# Fitting a helical minibinder to a Rieske domain-containing protein

The surface this minibinder covers on its target, a Rieske domain-containing protein, consists mostly of loops, with a few strand and helix residues among them. It mixes nonpolar side chains with hydroxyl groups, acids and lysines.

Target sequence: MKKYIGLVMVILLFTSCAKEETLIPDLPVNFSAPLTDPRLSRLSTAGGAVTLTGYGVAGIIIYRRADNAYVAYDRCSTVNPEQKNAVVVDDPSLTATDPVSGAKYSLYDGSPVKAPAKTSLKQYGVTIAGNTLQVTN

Starting binder: DDLVEFYFRTKRRIKRIRRIIRRRRRMRRRLRRMLRRGRGSRRARRELRELEQQLRQMEALLKLMKSHLREIMEMIEEEAQQ

Co-folded model of the target and the binder:
Amino acid sequence: MKKYIGLVMVILLFTSCAKEETLIPDLPVNFSAPLTDPRLSRLSTAGGAVTLTGYGVAGIIIYRRADNAYVAYDRCSTVNPEQKNAVVVDDPSLTATDPVSGAKYSLYDGSPVKAPAKTSLKQYGVTIAGNTLQVTN
Amino acid sequence: DDLVEFYFRTKRRIKRIRRIIRRRRRMRRRLRRMLRRGRGSRRARRELRELEQQLRQMEALLKLMKSHLREIMEMIEEEAQQ
Repeated sequence: MKKYIGLVMVILLFTSCAKEETLIPDLPVNFSAPLTDPRLSRLSTAGGAVTLTGYGVAGIIIYRRADNAYVAYDRCSTVNPEQKNAVVVDDPSLTATDPVSGAKYSLYDGSPVKAPAKTSLKQYGVTIAGNTLQVTN
Repeated sequence: DDLVEFYFRTKRRIKRIRRIIRRRRRMRRRLRRMLRRGRGSRRARRELRELEQQLRQMEALLKLMKSHLREIMEMIEEEAQQ
């Protein structure tokens, strides 16, 4: 009976940990460009953000945090995500806003900072290798 | 309750940002002390400027998060009144 109790616990842990709530489809994203690319020019300054269309569900935002870490998000709002409303980077670029619902998201970590958003933006991986920035999922 | 869970999730995010701000404020105090004692370098002065920029941005974010937490509490109170 110890064998089955251990197996059941492992299965329960896997189902709990593996069940990730995803509001935004996980479309393949593989953007790569040198940091000198004109499309990335705002990333030359900490706190800068750039918007790229044609990637992910509704485009992507790449943001350089004040601590110089790079993060990237799908622009698809988590409010009525089937509508694929694209969030727009605010001024100052601390947040992005869903222009349909008025929801706001922190660009620091993608988390909601204004109703009606309750779920964070979908985040992508960002790597820097030499002079090249790459955004992948 | 969905709103109550959201409130506490937001509160936990606020606590995380506060910890980061506290760590950076300690670093700022150390750098300011070093510069006052004449032990500063070009690197130390650059680090202090970068750290102060980080703090301004994170404190602005914290203000927005606190405003959002109040908004969620108002929504909970409204739901309780029907």

All structures and binding effects described here are predicted by computation, and none is measured.

The binder's helix 1 lays Phe6 against target Pro112 and Lys118, and Ile17 and Ile20 against target Tyr108. Helix 2 runs from target Ala66 and Leu94 to the loop holding Val113, Lys114 and Ala115. Each step changes the current lead, initially the starting binder, and is compared with it.

## Helix 2 along the target's loops

Step 1 is p.Ala60Val/p.His68Ile, both in helix 2. Binder Ala60 grazes target Leu94, while His68 rests on target Val113 and Lys114. The pair is computed to be strongly unfavorable and is dropped. No reliable pose emerges. Two β-branched residues may suit the helix poorly, or the loop may need a flat ring against it.

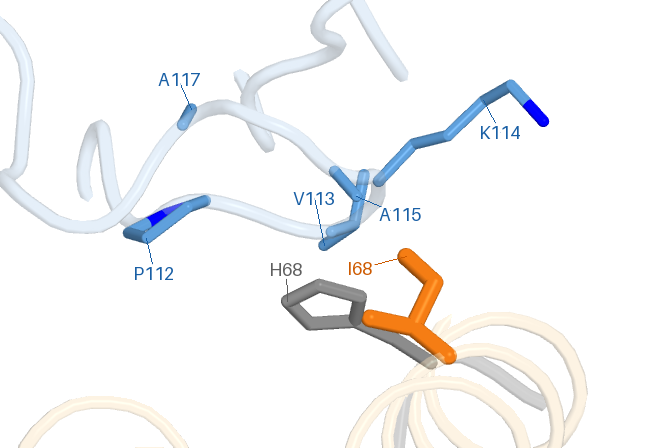
p.His68Ile overlaid on the earlier pose near target Val113 and Lys114, with the old side chain gray, the new one orange and target residues blue. Dashes in these pictures mark polar contacts in a single prediction; the text counts only contacts that most of the models share.

Step 2 makes p.Met65Ala/p.Glu71Gln. Binder Met65 brushes target Val113, and Glu71 lies against target Ala115, hydrogen-bonding to its backbone. The variant comes out far behind in the prediction and cannot be placed with confidence. Glutamine may accept that bond less well than a carboxylate, though trimming the methionine could also matter.

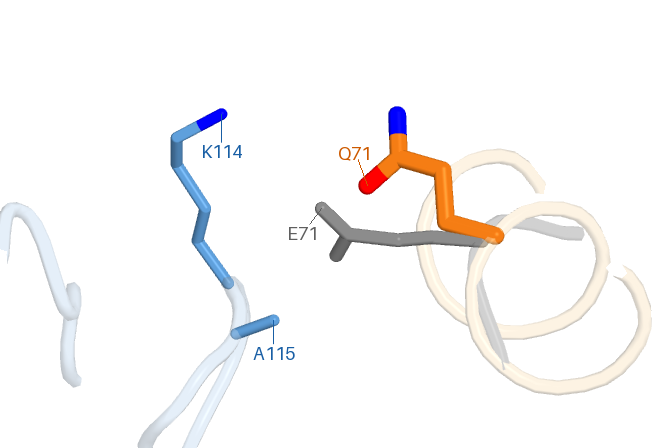
p.Glu71Gln overlaid on the earlier pose beside target Lys114 and Ala115.

In step 3, p.Gln57Ala/p.Met75Tyr replaces a glutamine that leans on target Leu94 and a methionine that just reaches target Ala115. The prediction puts it far behind, with no dependable pose. Alanine may leave target Leu94 uncovered, or tyrosine may be too bulky at the interface's edge.

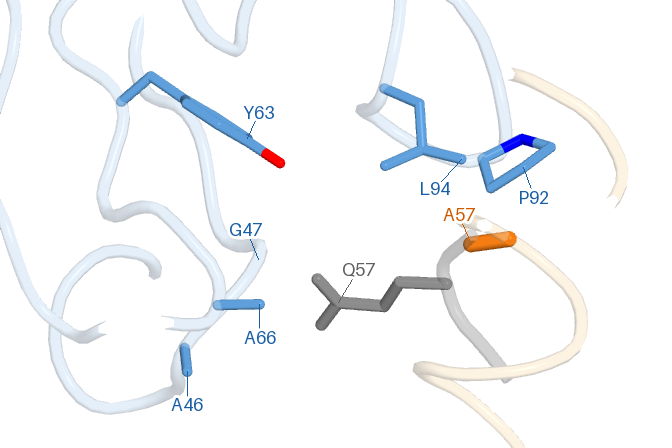
p.Gln57Ala with target Ala66 and Leu94.

## Both helices around target Tyr108 and Lys118

Step 4 introduces p.Ile20Pro/p.Met65Phe. Binder Ile20 sits against target Tyr108, and Met65 lightly touches target Val113. This combination is computed to be unfavorable. Phe65 meets target Ser106 and Val113, and binder Arg13 gains a hydrogen bond to target Ser111, but neither Pro20 nor Ile17 holds target Tyr108. Proline, which lacks a backbone NH, probably distorts helix 1.

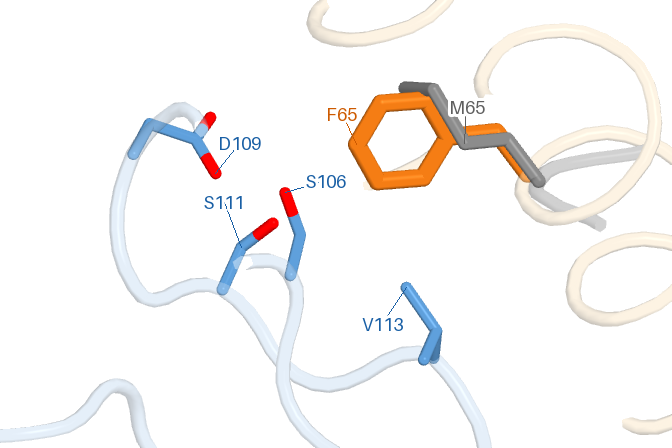
p.Met65Phe near target Ser106 and Val113, with the old binder overlaid on the new pose.

Step 5, p.Leu3Phe/p.Glu71Lys, alters a helix 1 leucine that skims target Lys118 and the glutamate bonded to target Ala115. It comes out far behind in the prediction, and its placement is uncertain. A lysine side chain cannot accept a hydrogen bond, which offers one plausible cause.

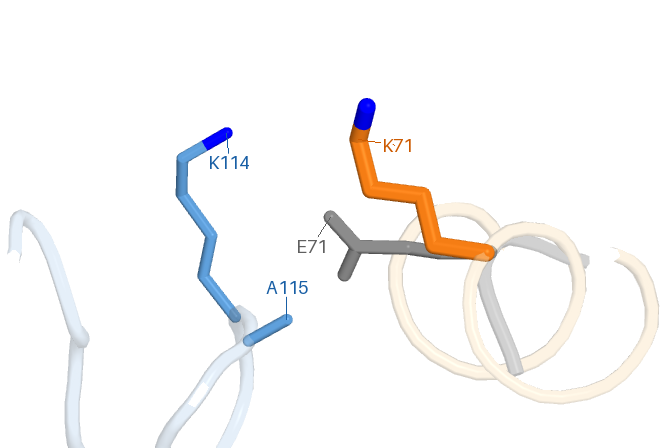
p.Glu71Lys overlaid on the earlier pose beside target Lys114 and Ala115.

Step 6 is p.Phe6Ser/p.Glu71Lys, repeating the change opposite target Ala115 while replacing the ring against target Pro112 and Lys118. The computed effect is unfavorable. Ser6 hardly reaches target Lys118 and Lys71 finds no stable partner, although binder Arg9 now meets target Glu20. Every replacement of Glu71 has fallen behind, which suggests that the acid matters, but none is tested alone.

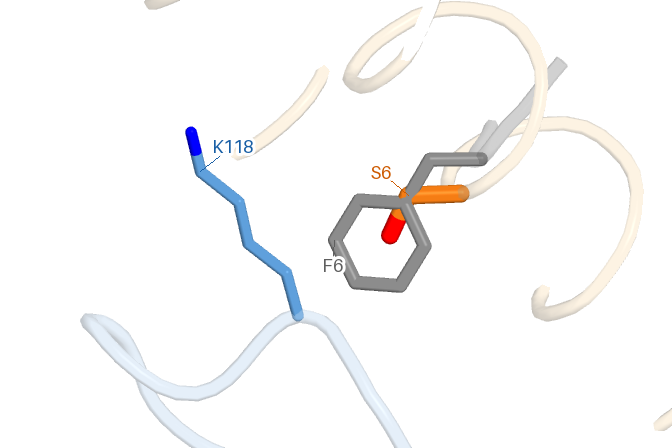
p.Phe6Ser near target Lys118, with the old binder overlaid on the new pose.

## The middle of the interface

Step 7 brings p.Gln57Tyr/p.Leu61Thr. Binder Gln57 contacts target Leu94, and Leu61 sits loosely among target Ser106, Tyr108 and Val113. The pair is computed to be strongly unfavorable. Tyr57 lies on target Gly47 and Ala66, binder Gln53 bonds to the backbone of target Ala46, and binder Ala60 meets target Leu94. However, Thr61 and Ile17 both fail to hold target Tyr108. The added contacts apparently cannot make up for a small polar residue at the center.

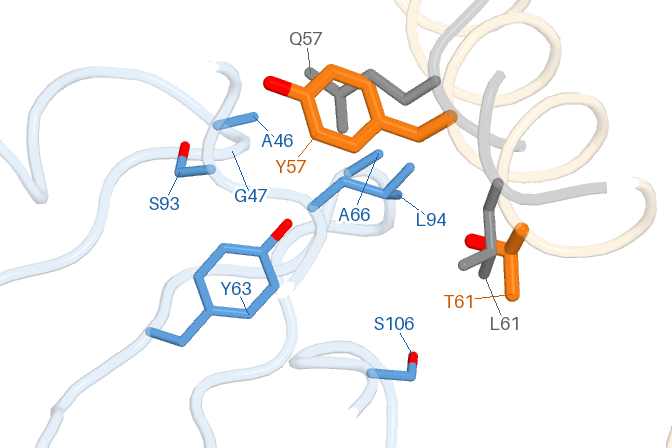
p.Gln57Tyr/p.Leu61Thr among target Gly47, Ala66, Leu94 and Ser106.

With p.Leu61Ala/p.His68Tyr, step 8 changes that same central leucine and the histidine on target Val113 and Lys114. It falls far behind in the prediction, without a trustworthy pose. Alanine may leave a cavity, or the tyrosine hydroxyl may fit poorly against the loop.

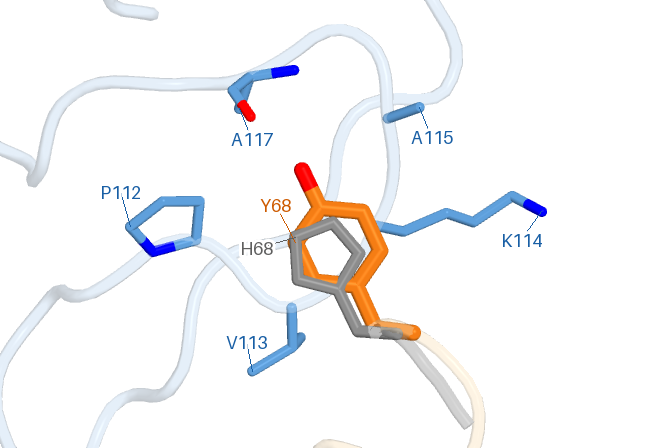
p.His68Tyr overlaid on the earlier pose near target Pro112, Val113 and Lys114.

Step 9, p.Ile20Trp/p.Leu61Gly, replaces a close neighbor of target Tyr108 and a looser one. The computed result is again strongly unfavorable. The binder adopts a different pose, where Trp20 has no lasting contact and Gly61 only grazes target Ala66. All the smaller residues tried at position 61 accompany large setbacks, so leucine's bulk probably helps seat the binder.

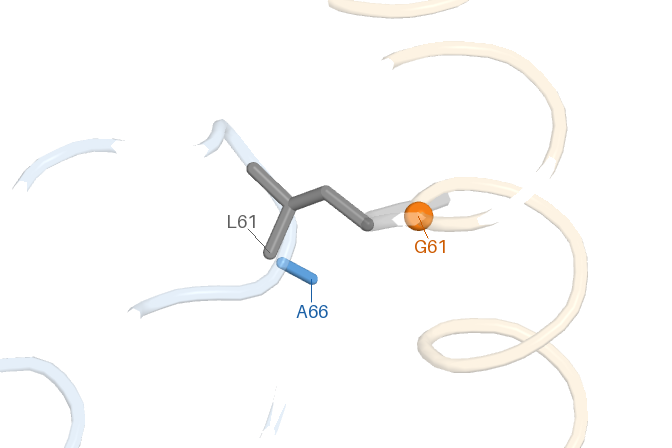
p.Leu61Gly near target Ala66, with the old binder overlaid on the new pose.

Step 10 tests p.Arg24Phe/p.Met65Tyr, whose original residues brush target Asp67 and Val113, respectively. The prediction is about level, so the starting binder remains the current lead. Tyr65 rests on target Val113 and hydrogen-bonds to target Ser106, Asp109 and Ser111. Phe24 skims target Ala66 and Asp67, and binder Met58 meets target Ala66. The new bonds may only repay the cost of taking polar groups out of water.

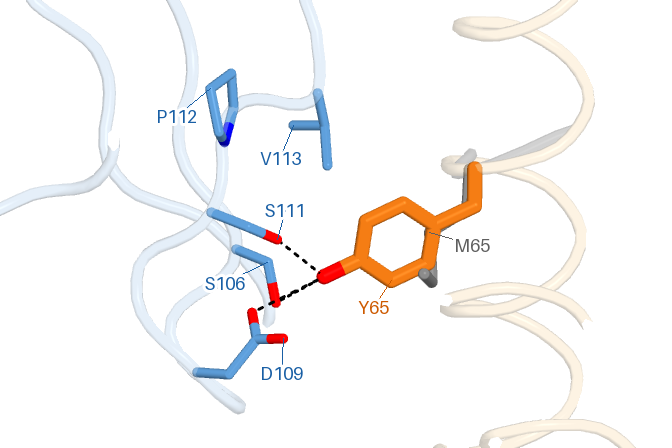
p.Met65Tyr near target Ser106, Asp109 and Ser111, with the old binder overlaid on the new pose.

## The target loop from Pro112 to Lys118

Step 11 is p.Leu3Asn/p.Arg18Gln, both in helix 1. Binder Leu3 just reaches target Lys118, and Arg18 has no regular target partner. The variant comes out ahead in the prediction and becomes the current lead. Asn3 hydrogen-bonds to target Lys118, while Gln18 remains unengaged. Target Glu20 gains a contact with binder Arg9 and a salt bridge with binder Arg13. An amide plausibly suits the lysine's charged tip better than leucine does, though an indirect effect of Gln18 is possible.

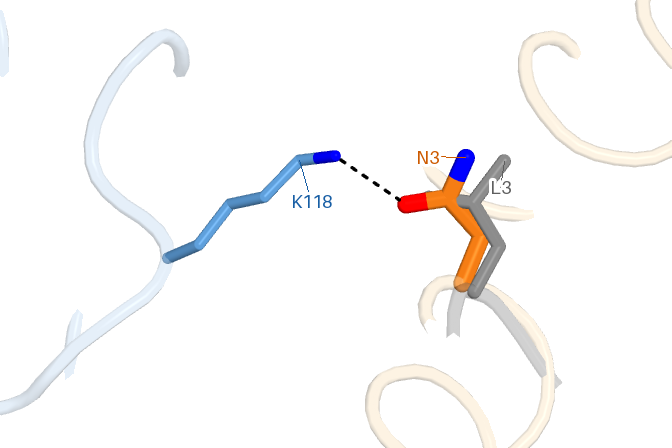
p.Leu3Asn beside target Lys118, with the old binder overlaid on the new pose.

Step 12 makes p.Phe6Leu/p.His68Phe. Binder Phe6 lies against target Pro112 and Lys118, and His68 against target Val113 and Lys114. The pair is computed to be favorable, and both changes carry forward. Leu6 keeps target Lys118, while Phe68 spans target Pro112, Val113 and Lys114. Binder Glu71 gains a salt bridge to target Lys114 as binder Arg16 loses one to target Asp109. A nonpolar ring likely matches proline, valine and the lysine's carbon chain, although its effect cannot be separated from that of Leu6.

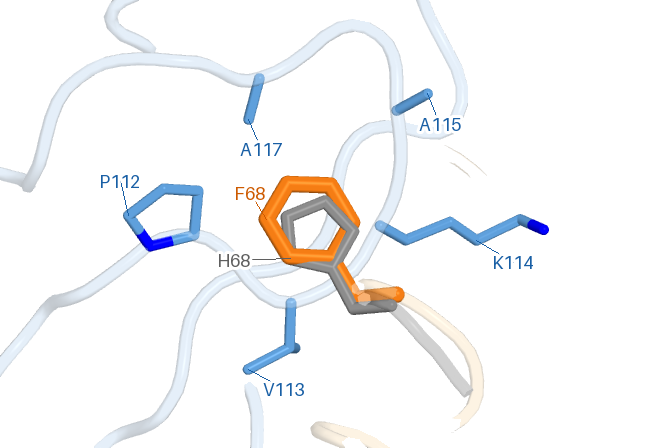
p.His68Phe with target Pro112, Val113 and Lys114.

In step 13, p.Asp2Glu/p.Leu64Ile changes a helix 1 aspartate with no persistent contact and a helix 2 leucine that grazes target Thr95 and Val113. The prediction places it ahead, making it the current lead. Glu2 reaches target Lys118, and Ile64 settles onto target Thr95 and Val113. Binder Met58 now meets target Tyr108, and Glu71 trades its salt bridge for packing against target Ala115. Longer reach and different branching may both refine the fit while preserving the chemistry.

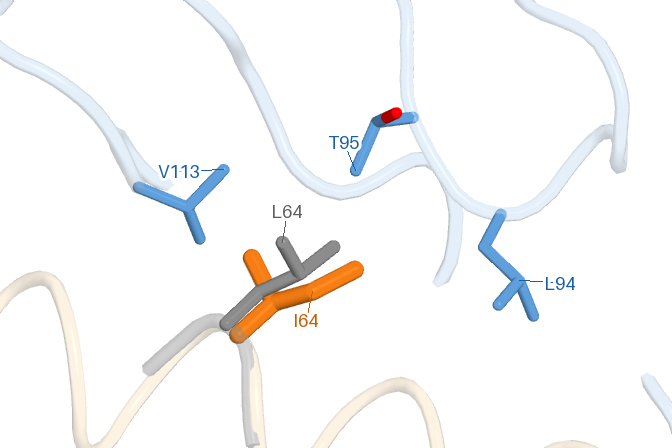
p.Leu64Ile with target Leu94, Thr95 and Val113.

## The patch at target Ala66 and Leu94

Step 14 applies p.Gln54Asn/p.Gln57Leu to helix 2. Binder Gln54 touches target Ala66 and bonds to its backbone, while Gln57 leans on target Leu94. The pair is computed to be roughly neutral and is not kept. Both residues retain their packing, but Asn54 lacks the hydrogen bond, probably because it is shorter. That bond may be worth little, or Leu57 may offset its loss.

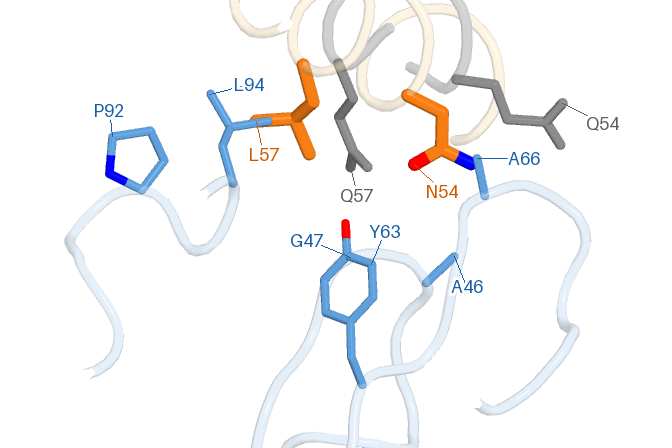
p.Gln54Asn/p.Gln57Leu with target Ala66 and Leu94.

Step 15, p.Gln57Leu/p.Lys63Gln, pairs the same change over target Leu94 with one at a lysine lacking any steady partner. It comes out about even in the prediction, and the current lead stands. Leu57 contacts target Ala66 and Leu94, and Gln63 stays free. Leucine seems to offer much the same packing as glutamine's carbon chain.

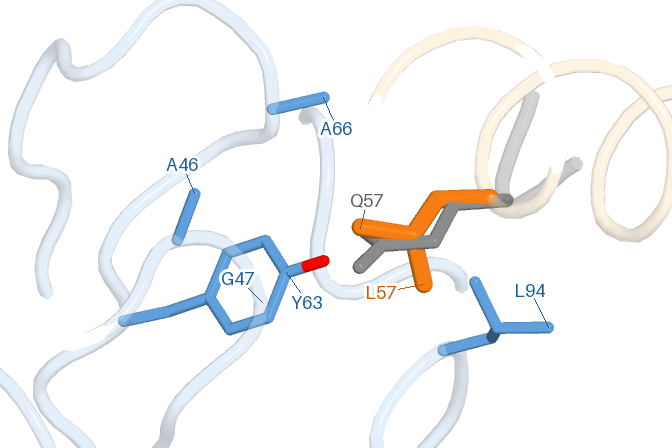
p.Gln57Leu with target Tyr63, Ala66 and Leu94.

Step 16 is p.Glu2Trp/p.Gln57Tyr, at residues resting on target Lys118 and Leu94, respectively. The computed effect is negligible, and neither change is adopted. Trp2 keeps target Lys118, Tyr57 covers target Gly47, Ala66 and Leu94, and binder Ile64 also reaches target Leu94. The contacts do not explain why wider coverage brings no gain. Tolerance of Tyr57 here does point toward Thr61 as the liability in step 7.

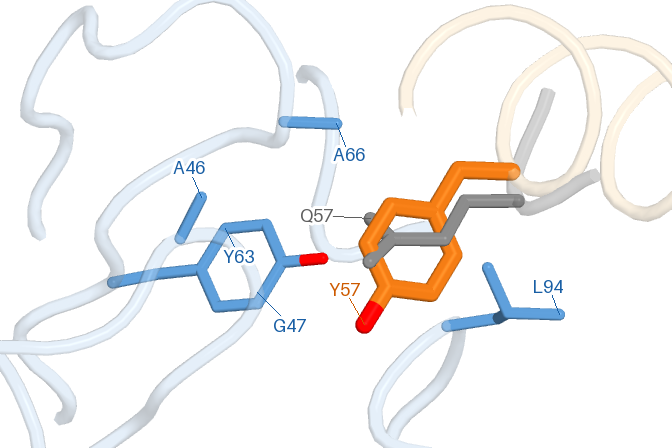
p.Gln57Tyr with target Gly47, Ala66 and Leu94.

Step 17 combines p.Arg9Lys/p.Gln57Leu. Binder Arg9, in helix 1, lies against target Glu20, and Gln57 against target Leu94. The prediction is essentially a tie, leaving the current lead in place. Lys9 forms a salt bridge with target Glu20, and Leu57 stays on target Leu94. The bridge may add little because binder Arg13 already pairs with that acid.

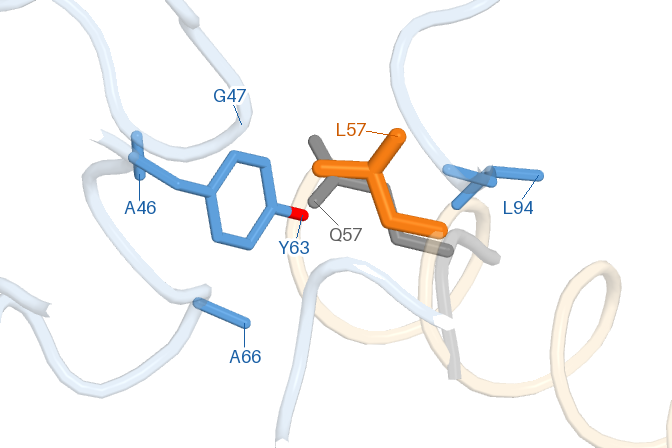
p.Gln57Leu near target Ala66 and Leu94.

## The whole interface

The best design is the one from step 13, carrying p.Asp2Glu/p.Leu3Asn/p.Phe6Leu/p.Arg18Gln/p.Leu64Ile/p.His68Phe. It comes out far ahead of the starting binder in the prediction, with a confidently modelled interface.

Final binder: DENVELYFRTKRRIKRIQRIIRRRRRMRRRLRRMLRRGRGSRRARRELRELEQQLRQMEALLKIMKSFLREIMEMIEEEAQQ

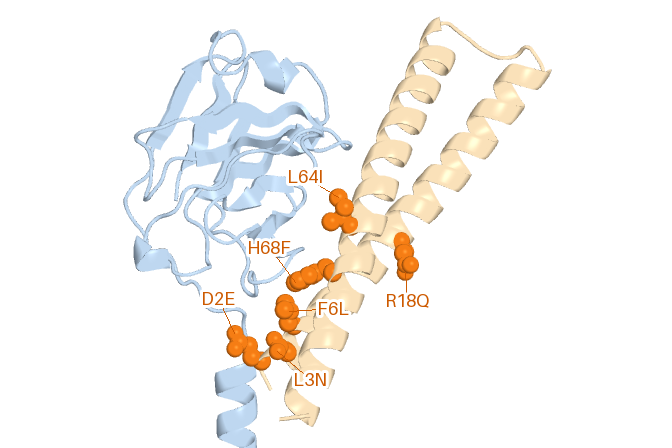
The final complex, with the target pale blue, the binder pale orange and side chains that differ from the start as orange spheres.

The predictions favor a nonpolar center: binder Ile17, Met58 and Leu61 on target Tyr108, Ile64 on target Thr95 and Val113, and Phe68 across target Pro112 to Lys114. Around it, they favor Glu2, a hydrogen-bonding Asn3 and an aliphatic Leu6 at target Lys118, basic residues at binder positions 9 and 13 facing target Glu20, and Glu71 at the backbone of target Ala115. Binder position 57 accepts glutamine, leucine or tyrosine.

Because the changes come in pairs, individual preferences remain inferences. With that caution, the predictions argue against shrinking binder Leu61, replacing Glu71, cutting position 6 to serine or 57 to alanine, and putting proline or tryptophan at position 20. Above all, they favor keeping both helices seated on target Tyr108.